# Fitting a nanobody to an I78 family peptidase inhibitor

A lone tyrosine sits among the hydrophobic side chains of this binding site, on a strand of the peptidase inhibitor I78 family protein from Methylobacterium. A helix and an acidic loop supply much of the remaining surface. The binder is a nanobody, and each step makes one or two substitutions in the running best. All the structures and effects described here are computed predictions, and none has been measured.

The target sequence: MRRAFLLAATLVLAGCEADPIAARATLTELGFHGIALSRAPLTGRPCAWGEPFAVRYRAVTEDGRIVNGTLCSADEATEDARLLPDAEGRR

The starting nanobody: EVQLVESGGGLVQPGGSLRLSCAASGFSIEYYVMSWVRQAPGKGLEWIGRINPFDVTKYNPSLKSLVTISRDNSKNTLYLQMNSLRAEDTATYYCARLKFRRLRSGSVIPIMAYWGQGTTVTVSS

Predicted structure:
Amino acid sequence: MRRAFLLAATLVLAGCEADPIAARATLTELGFHGIALSRAPLTGRPCAWGEPFAVRYRAVTEDGRIVNGTLCSADEATEDARLLPDAEGRR
Amino acid sequence: EVQLVESGGGLVQPGGSLRLSCAASGFSIEYYVMSWVRQAPGKGLEWIGRINPFDVTKYNPSLKSLVTISRDNSKNTLYLQMNSLRAEDTATYYCARLKFRRLRSGSVIPIMAYWGQGTTVTVSS
Repeated sequence: MRRAFLLAATLVLAGCEADPIAARATLTELGFHGIALSRAPLTGRPCAWGEPFAVRYRAVTEDGRIVNGTLCSADEATEDARLLPDAEGRR
Repeated sequence: EVQLVESGGGLVQPGGSLRLSCAASGFSIEYYVMSWVRQAPGKGLEWIGRINPFDVTKYNPSLKSLVTISRDNSKNTLYLQMNSLRAEDTATYYCARLKFRRLRSGSVIPIMAYWGQGTTVTVSS
């Protein structure tokens, strides 16, 4: 369930997928380009308890660095998203 | 509980420099987009700039040469360095943690989800 308004109670704490269209728009507003998204694993996410929606990203920053990480969000539309770099992405 | 506390404001002479601080608690600034805005007396909010989790900054073009946003993740603190201050820079300065609202058009706009009480800078000749 990627929409929270009808079944949020059953999936709010599960490994839900962030809306990839919304995630791309959010990353684009932040100046990223070359954005590639993929499904986050169902377990082992770096996300907090209140962030059931995730998506993996690979993108290029405005200063030309290729970064990889996980976008974690409390909502499917990624309005309050955290960007968690992979270890290699933090450089 | 998310809290943001700005500090470092005060009276400064024209041409001077000042560094403002924003101490965050209840979350790690490392993973969020953080922003500075200001409000001069009797005026609307003016956006200064933002910094993302990869330390990439973007500034208001009219202020770009005068300001620098940085952060110290180990202190959970955001900074605003201001140089060559002028009377028109007199304002209350706020830091904010941004959210991103997706509009029906498909565009995304930033909104100030959490912000502090502000710190006042007065530039007086």

Residues are numbered sequentially along each chain, without an antibody numbering scheme.

## The helix face and the strands

What happens with V56->H in the binder's CDR2 and V108->R in its CDR3? The nanobody is predicted to bind far more weakly, and both valines stay. In the starting design, V56 rests against target T61, while V108 lies on A25 and E29 of the target helix. The variant cannot be placed reliably, so its contacts are unknown. Larger, more polar side chains may not fit these spots, but either substitution could be responsible.

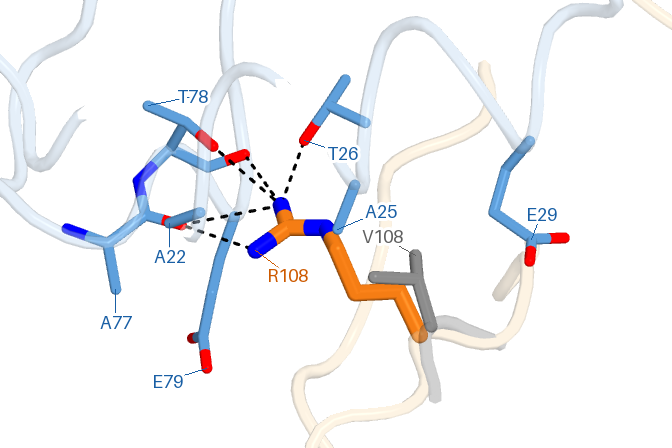
The binder's V108->R, with the old side chain in gray, the new one in orange, and target residues including A25, T26 and E29 in blue. These views use one predicted model apiece and draw its polar contacts as dashes; a bond that most other predictions lack is treated as absent in the text.

How does Y31->M in CDR1 fare? The modelled interaction gets weaker, so the tyrosine remains. Binder Y31 lies across R82, L84 and P85 on a target strand, and its backbone hydrogen-bonds to that of target L83. Methionine keeps the backbone bond but loses touch with P85, and a salt bridge appears elsewhere between binder K58 and target E62. A flexible chain probably covers this strand less well than a flat ring.

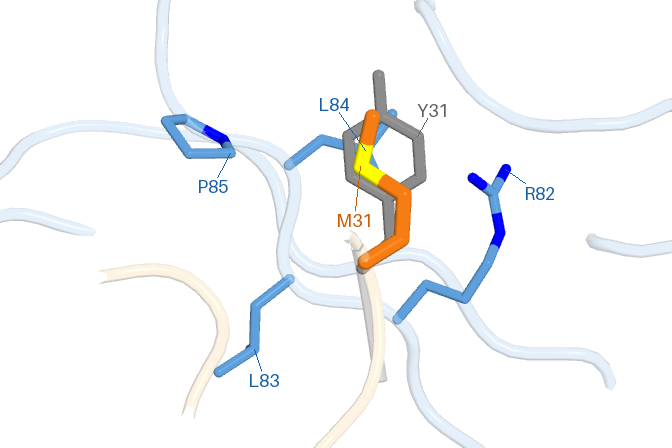
The binder's Y31->M beside target R82, L83, L84 and P85.

What about Y31->R at the same position? Predicted binding is far weaker, and the starting design is still the running best. No dependable arrangement of the complex emerges. One plausible reason is that arginine gives up the aromatic ring while bringing a positive charge close to the target's own R82.

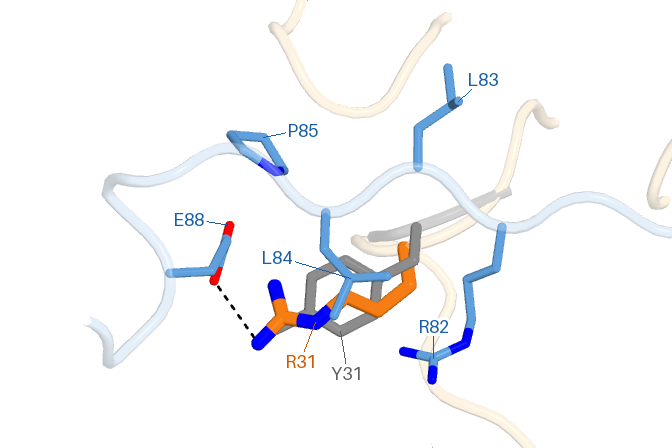
The binder's Y31->R with target residues R82 to P85 and E88.

## CDR1 and CDR2 side by side

What comes of pairing Y31->W with N52->D in CDR2? This variant is predicted to bind more tightly and becomes the running best. Tryptophan keeps the tyrosine's contacts and also reaches target R90. Binder N52 only grazes target L30 and F32, and its replacement grazes just F32. Elsewhere, binder R50 and K58 gain salt bridges to target E29 and E62 respectively, and binder R101 meets target E79, while binder R102 loses its bridge to target D19. The broader ring is an appealing explanation, though the two substitutions cannot be credited separately.

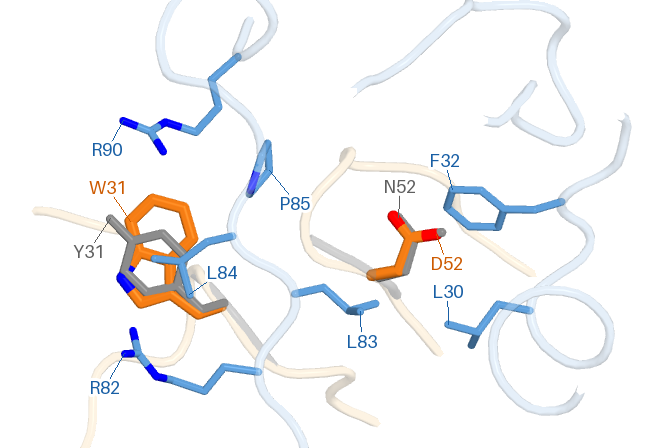
The binder's Y31->W and N52->D among target residues including L30, F32, R82, L84 and R90.

Where do Y32->W in CDR1 and D52->F lead? The modelled interaction weakens, and neither is kept. Binder Y32 touches target R82, and tryptophan adds target A81. Phenylalanine at 52 settles against target L30 and F32, where aspartate makes little contact. Binder R102 regains its bridge to target D19, while binder R101 stops leaning on target E79. The contacts do not readily explain this result, since both new rings touch more of the target.

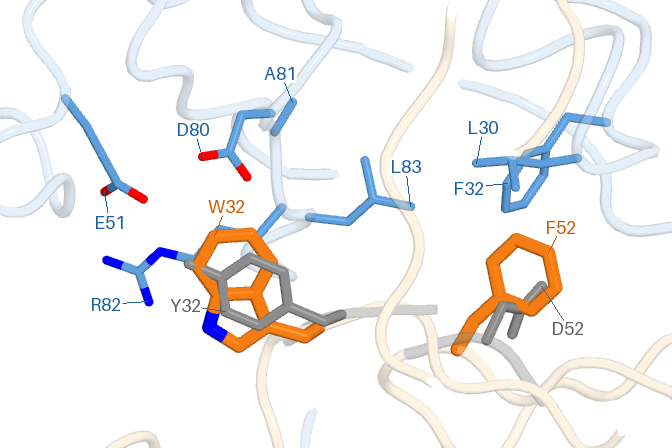
The binder's Y32->W and D52->F near target L30, F32, A81 and R82.

## CDR3 and the target's acidic residues

How does CDR3 respond to R101->L together with P110->V? The design is predicted to bind far more weakly, so the pair is dropped. Leucine still touches target E79 but cannot form the arginine's salt bridge with it. Valine sits against target E29, which proline only skims, and the bridge from binder R50 to E29 disappears. Binder R102 picks up target I21. Removing a positive charge beside an acidic loop may contribute to the loss, but this step does not isolate it.

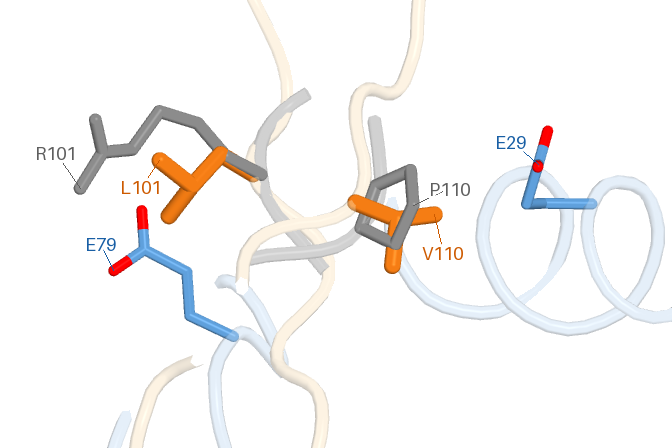
The binder's R101->L and P110->V with target E29 and E79.

And P110->L on its own? The modelled interaction gets stronger, and leucine is carried forward. It turns the proline's glancing contact with target E29 into a close one. Its neighbours adjust: binder F100 trades contact with target E29 for E79, and binder R102 gains a backbone hydrogen bond to E79. Binder K99 leaves target D80, and binder R50 again loses its bridge to E29, so that bridge appears dispensable. Leucine's reach, perhaps helped by the removal of proline's backbone constraint, may seat the loop better.

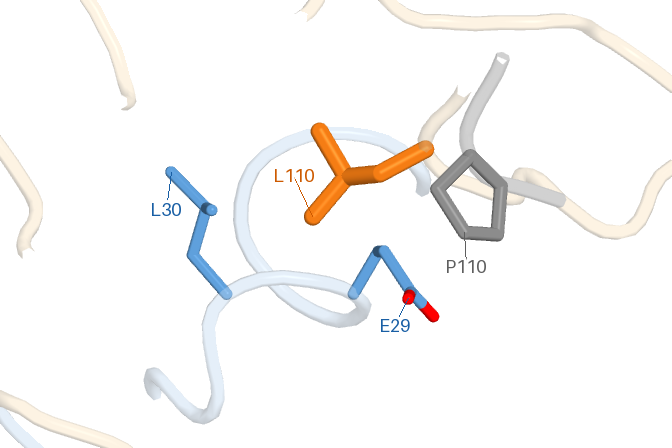
The binder's P110->L next to target E29 and L30.

What does R97->H do at the base of CDR3? It weakens predicted binding, and arginine stays. Binder R97 forms a salt bridge with target D80, whereas histidine finds no lasting contact. Binder K99 also slips off target E79, although binder F100 gains target A81. Histidine is shorter and mostly uncharged at neutral pH, which likely makes it a poor partner for the aspartate.

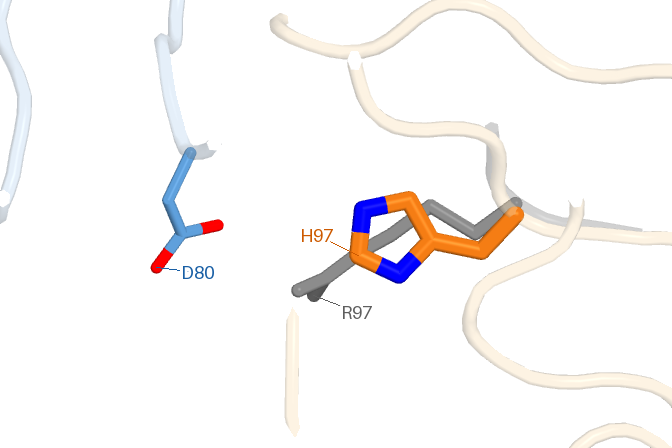
The binder's R97->H and target D80.

## The aromatic contacts

What is the effect of F54->Y in CDR2? The nanobody is predicted to bind far more tightly, making this the running best. Binder F54 nestles among target F32, Y57, T61, V67, L83 and P85, with a backbone hydrogen bond to target R65. Tyrosine retains all of these except L83, and adds hydrogen bonds to target Y57 and the backbone of target N68.

The only chemical difference is a hydroxyl group. Burying one is usually costly unless it finds partners to replace water, and this largely hydrophobic pocket seems to offer them in suitable places.

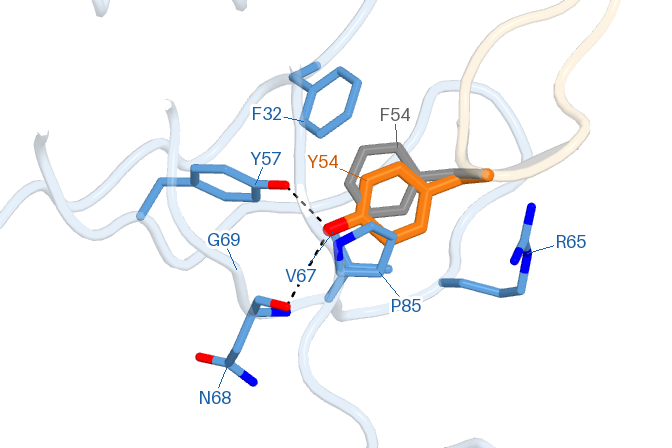
The binder's F54->Y among target residues including F32, Y57, V67 and N68.

How do R50->Y in CDR2 and F100->M in CDR3 work out together? Computed binding is weaker, and both are set aside. Binder R50 hydrogen-bonds to the backbone of target E29, while tyrosine merely brushes E29 and L30. Methionine keeps the backbone bond that F100 makes with target E79, along with its contacts to T26 and E79, but exchanges target L30 for A81. Binder L110 also shifts from target E29 to L30. Either substitution could loosen the hold on the helix.

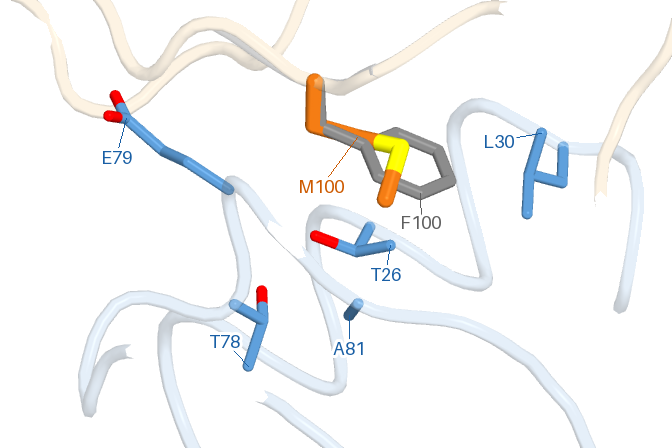
The binder's F100->M with target T26, L30, T78, E79 and A81.

What follows from W31->M combined with Y54->I? The modelled interaction gets much weaker, so both rings remain. Methionine matches the tryptophan's current contacts with target R82, L83 and L84. Isoleucine stays in the pocket but loses all contact with target Y57, as well as the hydrogen bond to target N68. Binder V33 also parts from target L30, and binder R101 loses its bridge to target E79. Both positions may contribute, since methionine at 31 also fares poorly alone.

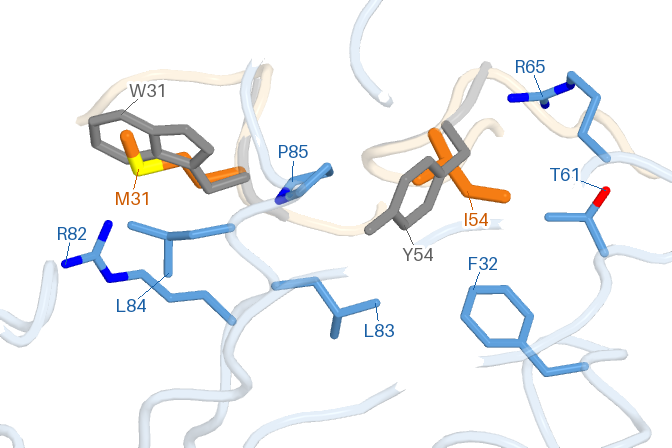
The binder's Y54->I and W31->M near target F32, T61, R82, L84 and P85.

## Between the acidic loop and the helix

Does K99->R in CDR3 make a difference? Predicted binding is about the same, and lysine is retained. Both side chains lie against target E79, so either long, positive residue seems to serve. New contacts elsewhere, a salt bridge from binder E30 to target R90 and a touch between binder L110 and target L30, bring no clear benefit.

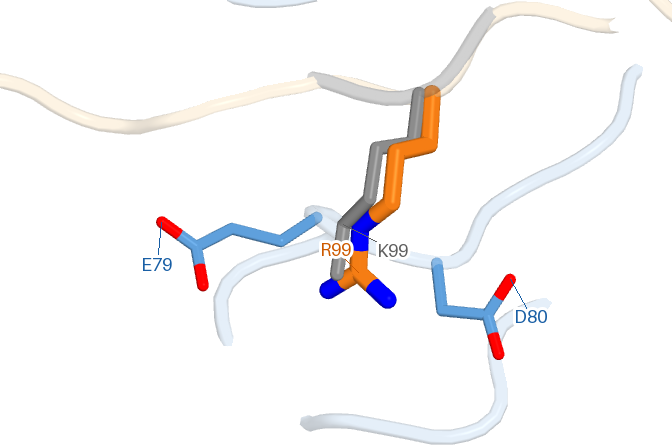
The binder's K99->R beside target E79 and D80.

What if V33->L in CDR1 accompanies R101->N? The variant is predicted to bind more weakly and is not kept. Leucine touches target L30 just as valine does, while asparagine replaces the salt bridge to target E79 with a faint contact. Binder R50 also loses its hydrogen bond to the backbone of target E29. The cause could be the missing charge, the extra bulk at 33, or both.

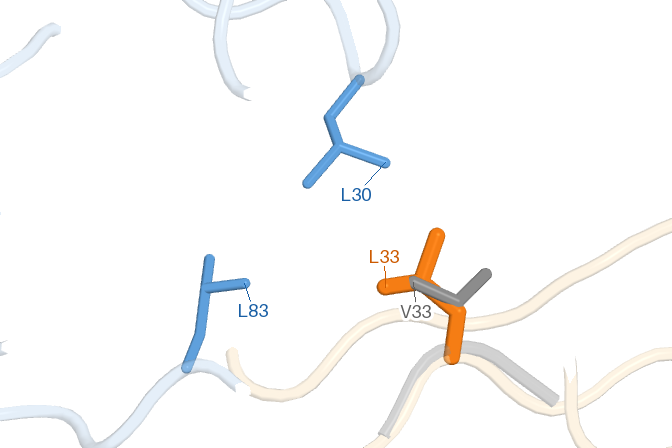
The binder's V33->L with target L30 and L83.

How do R102->S and I109->M in CDR3 compare with the running best? The modelled interaction is essentially unchanged, and neither is adopted. Serine gives up the arginine's contacts with target A22 and A77, but keeps the backbone hydrogen bond to target E79 and bonds to it through its hydroxyl too. Either residue at 109 hardly reaches target E29. Binder R101 loses its bridge to E79 without evident cost, a reason for caution in blaming that bridge alone for earlier losses.

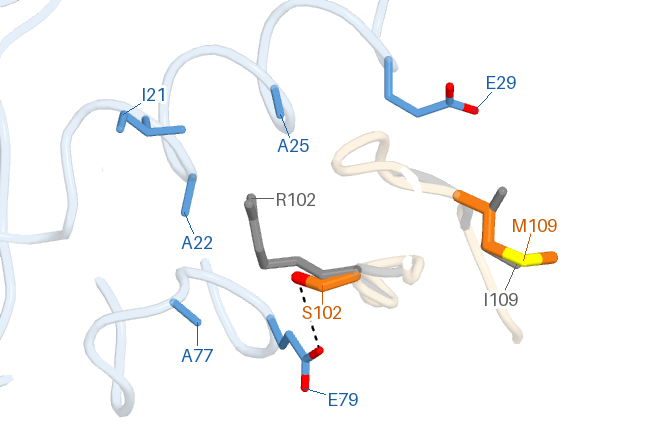
The binder's R102->S and I109->M near target A22, E29, A77 and E79.

What does I109->K change? Computed binding stays roughly level, so isoleucine remains. Lysine, like isoleucine, only skims target E29, and it forms no salt bridge there. Binder R102 and L110 gain contacts with target E79 and L30 respectively, while the R101 bridge again drops out. Position 109 probably lies too far toward the rim for its charge to matter.

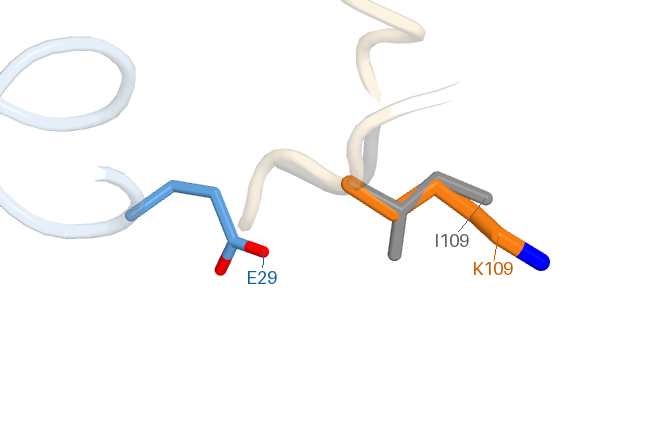
The binder's I109->K and target E29.

## The strand surface

What happens when W31->Y and Y54->F are made together? The modelled interaction gets weaker, and the running best stands. Tyrosine at 31 keeps the strand contacts, adding target P85 and a hydrogen bond to target R90. Phenylalanine at 54 regains target L83 but cannot hydrogen-bond to target Y57 or N68. Given the effect of F54->Y alone, the missing hydroxyl is the likelier cause, and the choice between tyrosine and tryptophan at 31 remains unsettled.

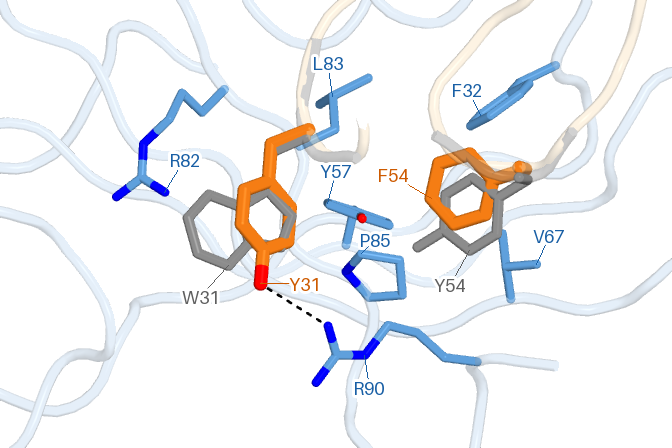
The binder's Y54->F and W31->Y among target residues including Y57, V67, R82, P85 and R90.

## The whole interface

The best design overall carries Y31->W, N52->D, F54->Y and P110->L. It is predicted to bind far more tightly than the start, with a confidently modelled interface.

Its sequence: EVQLVESGGGLVQPGGSLRLSCAASGFSIEWYVMSWVRQAPGKGLEWIGRIDPYDVTKYNPSLKSLVTISRDNSKNTLYLQMNSLRAEDTATYYCARLKFRRLRSGSVILIMAYWGQGTTVTVSS

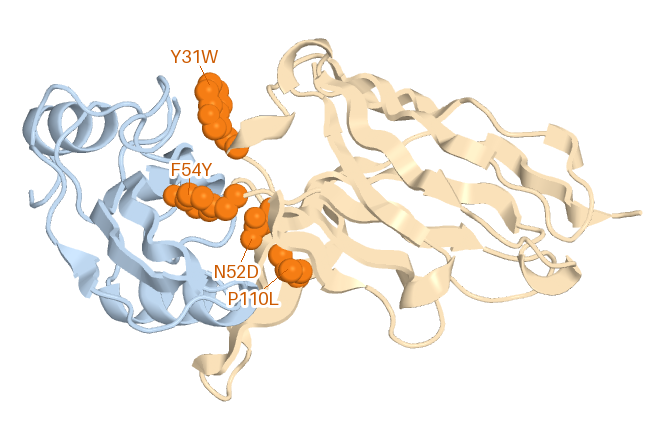
The final complex, with the target in pale blue, the binder in pale orange, and side chains that differ from the start as orange spheres.

The predictions most clearly favor tyrosine at binder position 54, where the ring fills a hydrophobic pocket and the hydroxyl reaches target Y57 and the backbone of N68. They also favor a large aromatic at 31, lying over target R82 and L84, and leucine at 110 against the helix. Facing the acidic loop, they prefer arginine at 97 for target D80 and accept lysine or arginine at 99.

Paired substitutions give less certain support for keeping the binder's R50, F100 and R101 and its compact valines at 33, 56 and 108. Positions 102 and 109 look tolerant. The predictions argue against methionine or arginine at 31, histidine at 97 and losing the hydroxyl at 54, and against enlarging 32 and 52 together, even though the bigger rings touch more of the target.